# A nanobody against a Burkholderia pseudomallei OB-fold protein

The target was an OB-fold domain-containing protein from Burkholderia pseudomallei, possibly a single domain of it. The site lay mostly on its β-strands, with a few loop residues alongside. The binder was a 121-residue nanobody (VHH). All structures and binding outcomes here were computed, and none was checked by experiment.

Target sequence: MAAQSGGGVVYASTTIFPKHGAAYNVALVSLNEGFRMMSTIVTDSADALAPGTPVQVDFDETDGMPRVIFRPLS

Starting nanobody: QVQLQESGGGLVQAGGSLRLSCAASGRIIIILGMGWYRQAPGKERELVATIIGDGGTDYADSVRGRFTIARDNAKNTVYLQMNSLNPEDTAVYYCNALLVRRGGRRPVFYWGQGTQVTVSS

Backbone model:
């Protein structure tokens, strides 16, 4: 799956609250190219997870390994 | 430590059906989502179907109405029922999961090795 621009919008997002530890985000992102993908959205704001919110691809690092994430453009 | 094991691929005639399975095993705290991607020769890997959270599902337009994704949470297993197969569905199908492993703090993607689906005309 190729995200030529790296941009898209939140298609669906949910937050999962385990009994202990931090809450987790899982989302479907609808890419500008017309494809959807599962990912996680990294944000400080719950409002940024609403469907239709513009997002851009980014990378962070977990346990020394890069992972693909999305960040809001708000 | 965490493994995704696919099964159910093979050769089938056009119009036929296959059911793929993918079991996640290992020290897993929580699975946030599971899904299926496919890659045909000369093409990029594309999302086929995904299931997140308590059962939110999504499908590629090319498979909608023909493929069904389902999850058995007790077995950490996702299934892809593929009906009305055509030669354009020929690809390697990869299971994917976003999960948190024991000892980890953040969700990480895991991928299976892939299973070949070949649809003959």
């Amino acid at each position: 799956m190729a995200a030529q621009s790296g941009g898209g919008v939140v298609y669906a997002s949910t937050t999962i609250f385990p009994k202990h530890g931090a809450a987790y985000n899982v989302a479907l992102v609808s890419l500008n190219e017309g494809f959807r993908m599962m990912s996680t959205i990294v944000t400080d704001s719950a409002d940024a997870l609403a469907p239709g919110t513009p997002v851009q691809v980014d990378f962070d690092e977990t346990d020394g390994m890069p992972r693909v994430i999305f960040r809001p453009l708000s | 430590q965490v493994q995704l094991q696919e099964s159910g691929g093979g050769l089938v005639q056009a119009g036929g059906s296959l059911r793929l399975s993918c079991a996640a095993s290992g020290r897993i705290i929580i699975i946030l989502g599971m899904g299926w991607y496919r890659q045909a020769p000369g093409k990029e890997r594309e999302l086929v179907a995904t299931i997140i959270g308590d059962g939110g599902t999504d499908y590629a337009d090319s498979v909608r109405g023909r493929f069904t994704i389902a999850r058995d949470n007790a077995k950490n297993t996702v299934y892809l029922q593929m009906n009305s197969l055509n030669p354009e569905d020929t690809a390697v199908y990869y299971c994917n999961a976003l999960l948190v492993r024991r000892g980890g703090r953040r969700p990480v993607f895991y991928w299976g090795q892939g299973t070949q689906v070949t649809v003959s005309s």

Numbering runs sequentially along each chain rather than following an antibody scheme. A script chose the swaps and applied them to the best design so far, called the baseline.

At the start, the nanobody's CDR1 lay against target I16, Y24 and V26, and CDR2 against Y11, V26, L28, R36 and M38. CDR3 reached from target Y24 and M38 to a charged patch containing D60, D63 and R67.

## CDR3 and CDR1 around target Y24 and M38

The P107W variant was predicted to associate with the target less readily than the baseline. In CDR3, P107 had packed against target Y24 and hydrogen-bonded through its backbone to R67. The variant had no reliable binding pose, so tryptophan's contacts were unknown. Proline's compact ring may have both fitted Y24 and held the loop in shape.

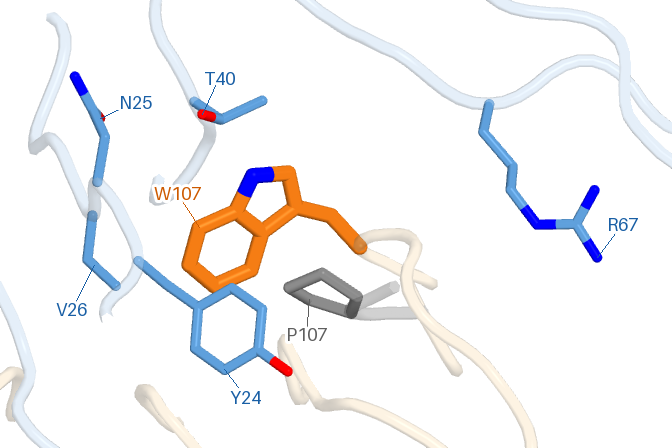
P107W near target Y24, V26 and R67, with the old side chain in gray, the new one in orange and target residues in blue. These views use one predicted model apiece and draw its polar contacts as dashes; the text goes by what most predictions agree on, which may be fewer bonds.

G33K appeared detrimental to predicted binding. G33, in CDR1, had only grazed target M38, and with lysine the nanobody could not be placed with confidence. A long, charged side chain probably found neither room nor a partner on this largely nonpolar surface.

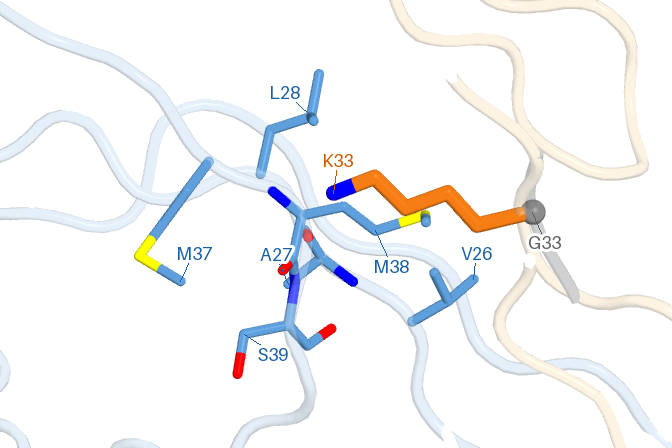
G33K overlaid on the baseline pose, near target V26, L28 and M38.

V100P weakened modelled binding. The CDR3 valine had rested against target Y24, whereas the proline variant gave no dependable pose. Proline restricts the backbone and removes its amide hydrogen, which may have distorted this part of the loop.

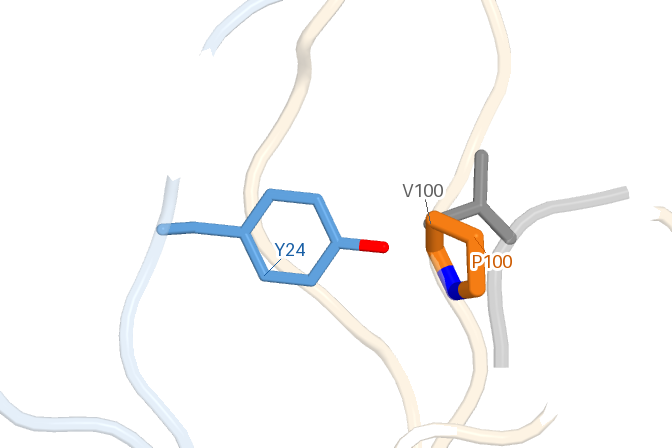
V100P beside target Y24.

## CDR2 and target T14

With I52F and D54N together, the nanobody was expected to bind more readily than the baseline. I52 had packed on target V26 and M38, while F52 kept V26 and reached T14 and L28. D54 had made no lasting contact, but N54 hydrogen-bonded to target T14 and lay against I16. Elsewhere, nanobody I30 gained target I16 and P18, and framework E44 met target F35.

A broad ring plausibly covered the strands better, and a neutral amide suited the threonine hydroxyl, though neither swap could be credited alone. Both were carried into the new baseline.

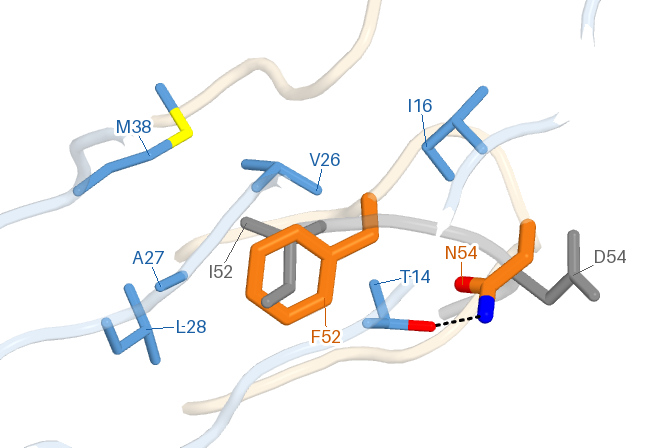
I52F and D54N with target T14, I16, V26, L28 and M38.

## CDR3 from target R67 to M38

P107W, repeated on this baseline, appeared highly detrimental to predicted binding. Proline had still been touching target Y24 and bonding to R67, and tryptophan again left the pose unresolved. The CDR2 changes had apparently done nothing to accommodate it.

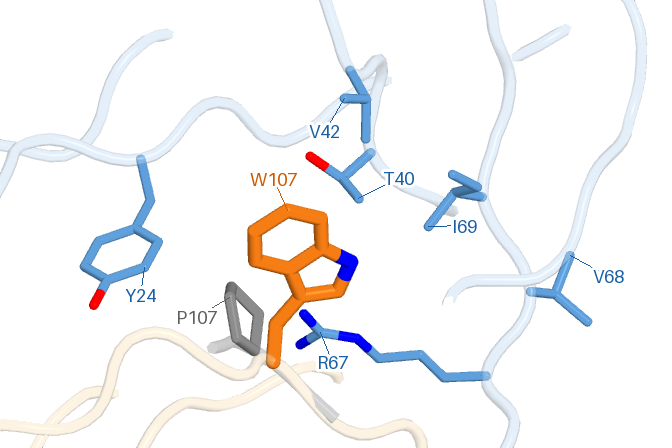
P107W among target Y24, T40, R67 and I69.

Combining R106P with P107W sharply weakened computed binding. R106 had formed a salt bridge with target D60, hydrogen-bonded to the E61 backbone and packed on T62 and R67, despite sharing R67's charge. No credible pose showed what replaced these contacts or those of P107. Moving the proline one position earlier did not rescue the tryptophan, and the cost of R106P itself remained unknown.

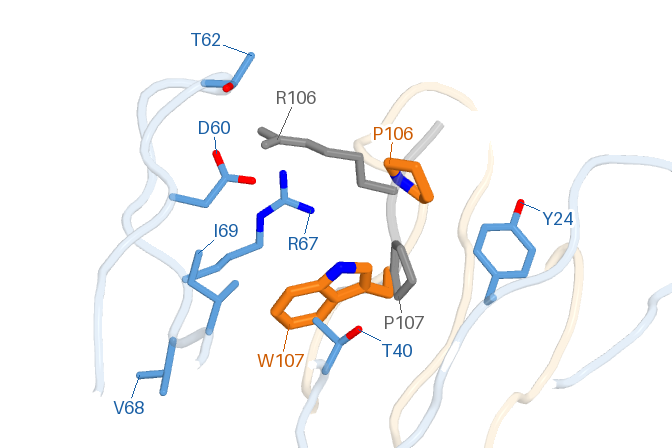
R106P and P107W near target Y24, D60, T62 and R67.

The L98F variant was predicted to associate far less readily than the baseline. L98 had sat against target V26 and M38, and the variant found no settled pose. Both side chains are hydrophobic, so the rigid ring was probably the wrong size or shape for the space.

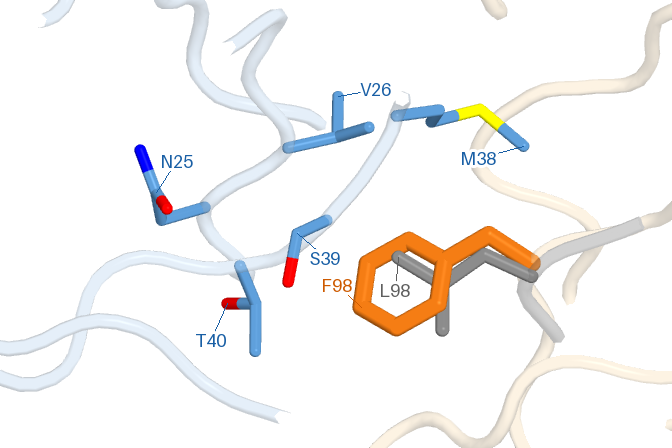
L98F overlaid on the baseline pose, near target V26, M38 and S39.

F109Y looked very damaging to modelled binding. F109 had packed on target M38 and S39, but adding a single hydroxyl left no trustworthy pose. The longer, polar tip may have been crowded or buried without a partner.

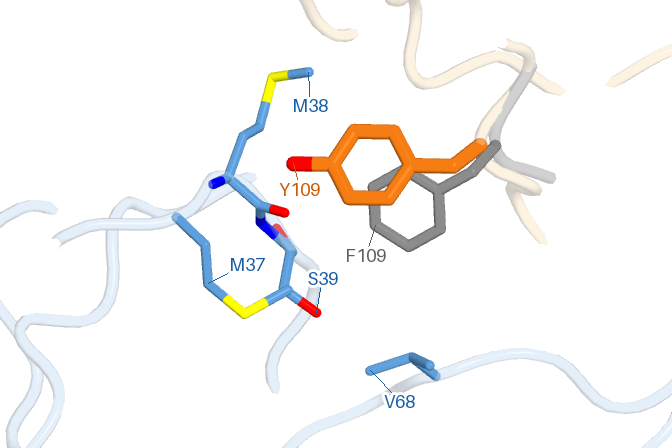
F109Y overlaid on the baseline pose, near target M38, S39 and V68.

## CDR2 beside target L28 and R36

D58F strengthened predicted binding. D58 had touched target L28 and formed a salt bridge with R36. F58 gave up the bridge and packed on Y11, A12 and L28, while nanobody L98 gained target S39 and F109 gained V68. Covering this nonpolar patch seemed to be worth more than an ion pair, which water can weaken at a protein surface. F58 joined the baseline.

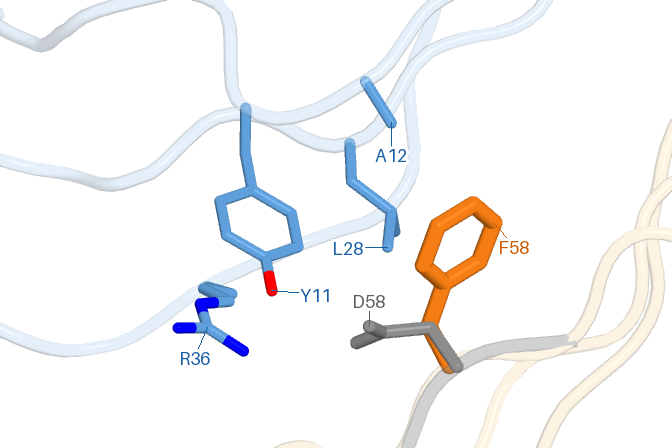
D58F with target Y11, A12, L28 and R36.

## CDR3 and CDR2 across the strands

On the baseline carrying F58, P107W was predicted to bind much less readily. Proline's contacts with target Y24 and R67 were unchanged going in, and the variant again lacked a reliable pose. The same result on three backgrounds suggested a local problem with bulk or loop shape.

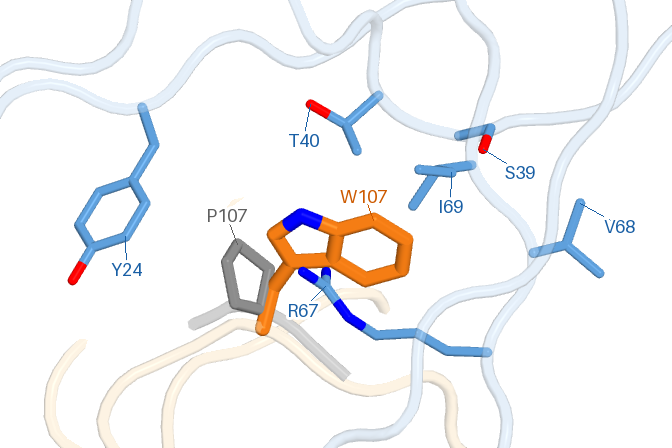
P107W near target Y24, S39, T40 and R67.

F52W appeared strongly detrimental to computed binding. F52 had been covering target T14, V26, A27 and L28, and the tryptophan variant could not be placed reliably. Its larger double ring probably exceeded the available space.

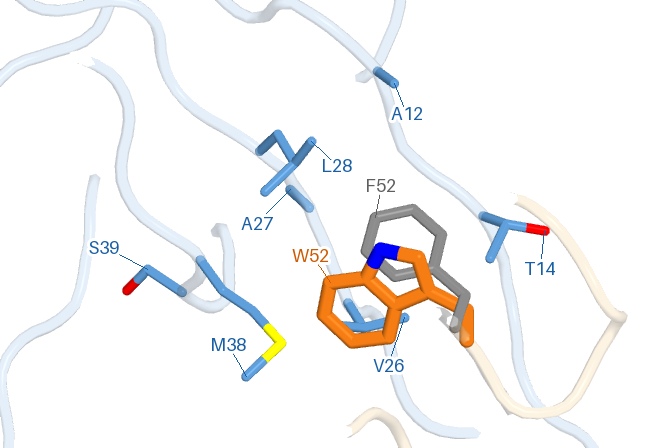
F52W overlaid on the baseline pose, near target T14, V26, A27 and L28.

F109R greatly weakened predicted binding. The phenyl ring had lain against target M38, S39 and V68, and arginine yielded no convincing pose. Like tyrosine, it brought a longer side chain with a polar end, and none of those neighbours offered an opposite charge.

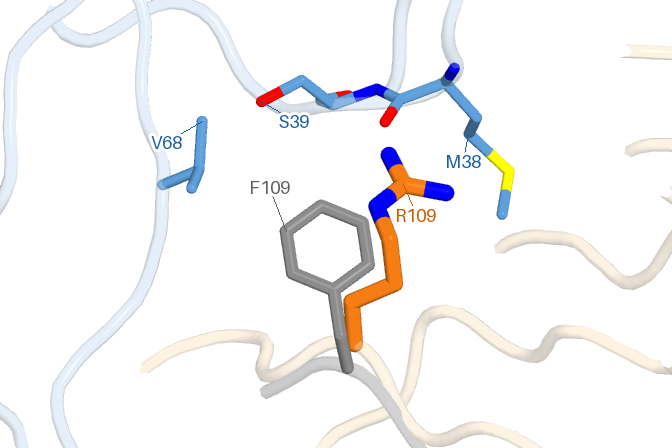
F109R overlaid on the baseline pose, near target M38, S39 and V68.

The variant with I30H and F52S was expected to associate far less readily than the baseline. I30 had packed on target I16, P18 and Y24, and F52 on T14 and V26 through L28. No stable pose emerged. Both swaps put polar groups where hydrophobic ones had fitted, so either or both could have been responsible.

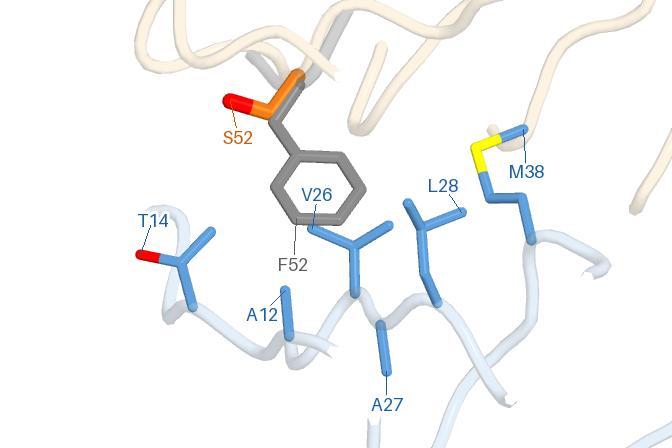
F52S, from the I30H and F52S variant, overlaid on the baseline pose near target T14, V26 and L28.

F52N on its own appeared very harmful to modelled binding. It too left the pose undetermined. A small polar amide presumably could not replace the ring's coverage of target T14, V26, A27 and L28.

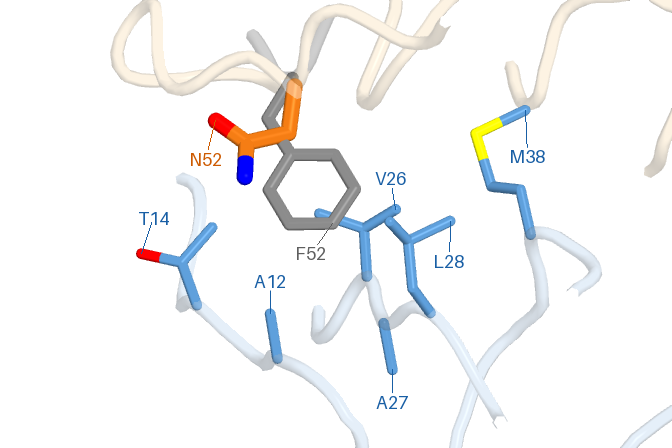
F52N overlaid on the baseline pose, near target T14, V26, A27 and L28.

F52L with V108P weakened predicted binding severely. F52 had spanned the same strand patch, and V108 in CDR3 had touched target M65. Without a dependable pose, the effect of a smaller side chain at 52 could not be separated from that of a second consecutive proline in CDR3.

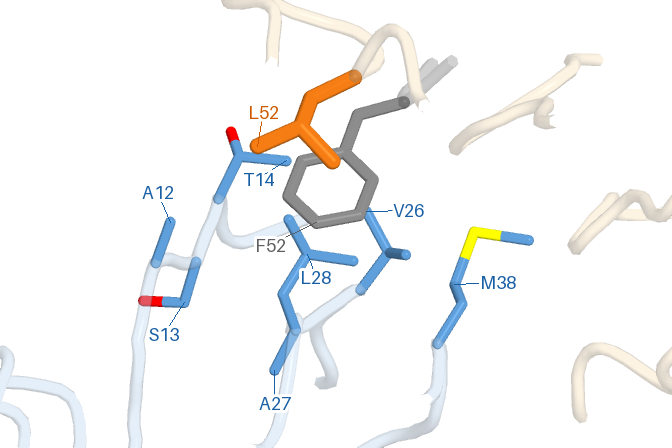
F52L, from the F52L and V108P variant, near target T14, V26 and L28.

## CDR3 at the target's D63 turn

The V108H variant was predicted to associate more readily than the baseline. Valine had touched only target M65. Histidine kept that contact, packed against R67 and hydrogen-bonded to D63, although nanobody R101 lost its salt bridge to D63. A ring able both to pack and to hydrogen-bond likely suited this mix of charged and nonpolar neighbours. H108 was carried forward.

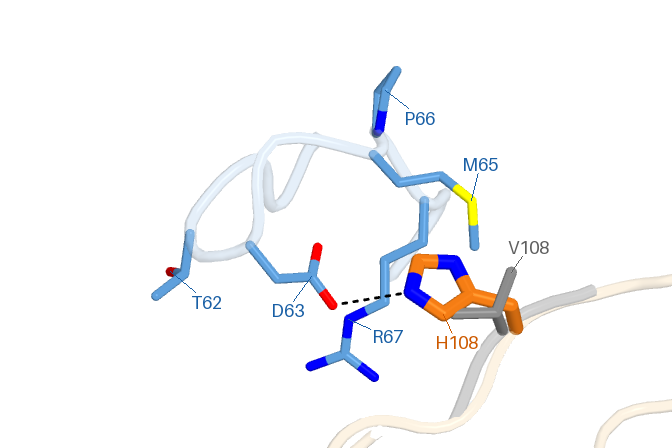
V108H with target T62, D63, M65 and R67.

## Around target L28, V26 and M38

T50Y appeared highly detrimental to predicted binding. T50, in CDR2, had packed on target L28, and tyrosine gave no reliable pose. With nanobody F52 and F58 already on L28, there was probably no room for another ring.

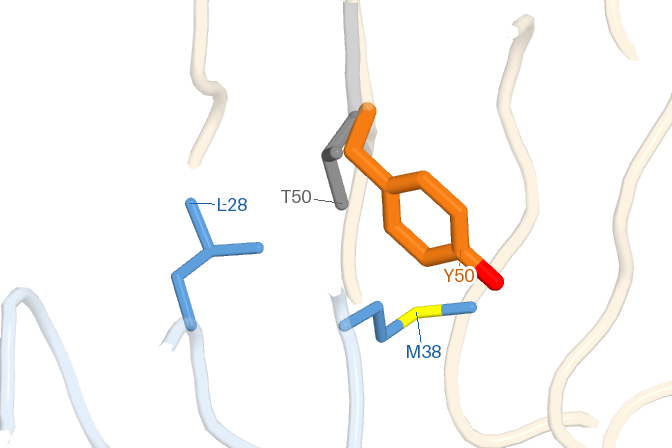
T50Y overlaid on the baseline pose, near target L28 and M38.

F52L with V100T greatly weakened computed binding, although a pose was retained. L52 kept target T14 and V26 but lost A27 and L28, and T100 only brushed Y24, where valine had packed. Nanobody L98 also lost target S39, and F109 lost V68. Thinner packing at both positions was a plausible cause, but their shares could not be separated.

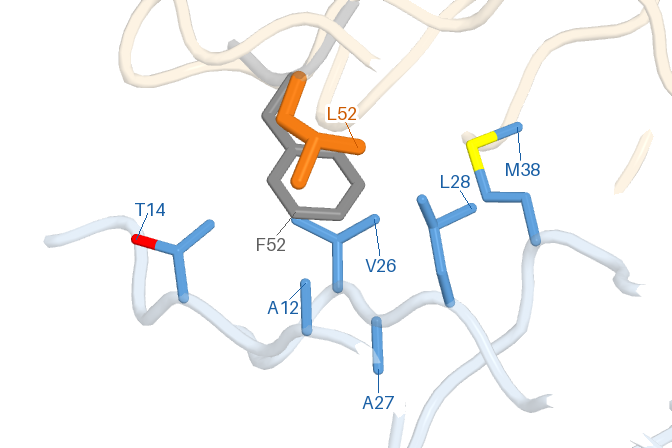
F52L, from the F52L and V100T variant, near target T14, V26, A27 and L28.

The F109S variant was predicted to bind more readily than the baseline. F109 had packed on target M38, S39 and V68, whereas serine made no persistent contact. Nanobody F52 gained target A12 and S13, N54 shifted its packing from I16 to T14, and R106 lost its salt bridge to D60.

The local contacts did not explain the gain. Removing bulk may have let the nanobody settle differently, which would also fit the poor results with the longer tyrosine and arginine. S109 was kept.

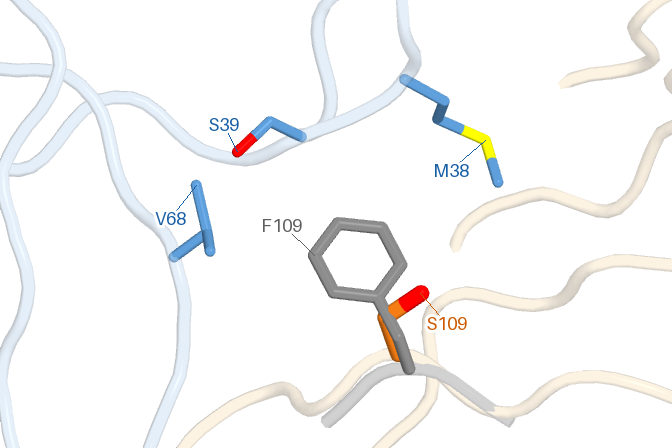
F109S near target M38, S39 and V68.

## The whole interface

The best design carried I52F, D54N, D58F, V108H and F109S. Its predicted binding was far better than the starting nanobody's, and its interface was modelled with confidence.

Final nanobody: QVQLQESGGGLVQAGGSLRLSCAASGRIIIILGMGWYRQAPGKERELVATIFGNGGTFYADSVRGRFTIARDNAKNTVYLQMNSLNPEDTAVYYCNALLVRRGGRRPHSYWGQGTQVTVSS

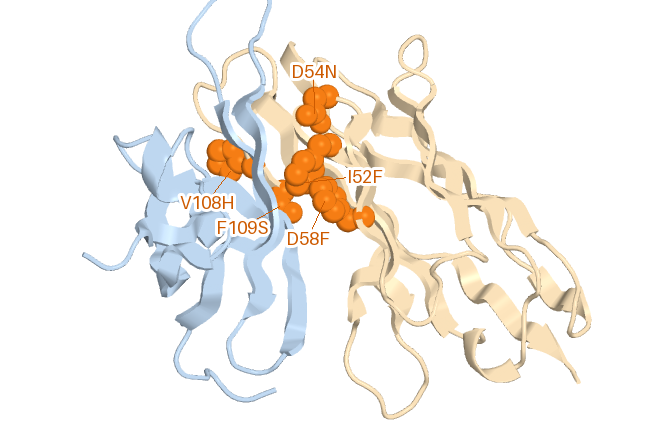
The final complex, with the target in pale blue, the nanobody in pale orange and the changed side chains as orange spheres.

The predictions favored closely fitted hydrophobic cover over the target's strands. Nanobody F52 spanned target A12 through T14 and V26 through L28, and no tested replacement matched it. F58 covered A12 and L28 beside the small T50. Aliphatic I30, L32, L98 and V100 between them covered target I16, P18, Y24, V26 and M38, while P107 met Y24 and R67.

At the edges, the models favored hydrogen-bonding side chains: N54 for target T14, and H108 for the turn around T62 and D63. Salt bridges seemed less important, since those to target R36, D63 and D60 each disappeared in a variant predicted to improve. Position 109 did best with a small serine.

The predictions argued against extra bulk at nanobody positions 33, 50, 98, 107 and 109, against proline at 100, and against either enlarging F52 or making it small and polar.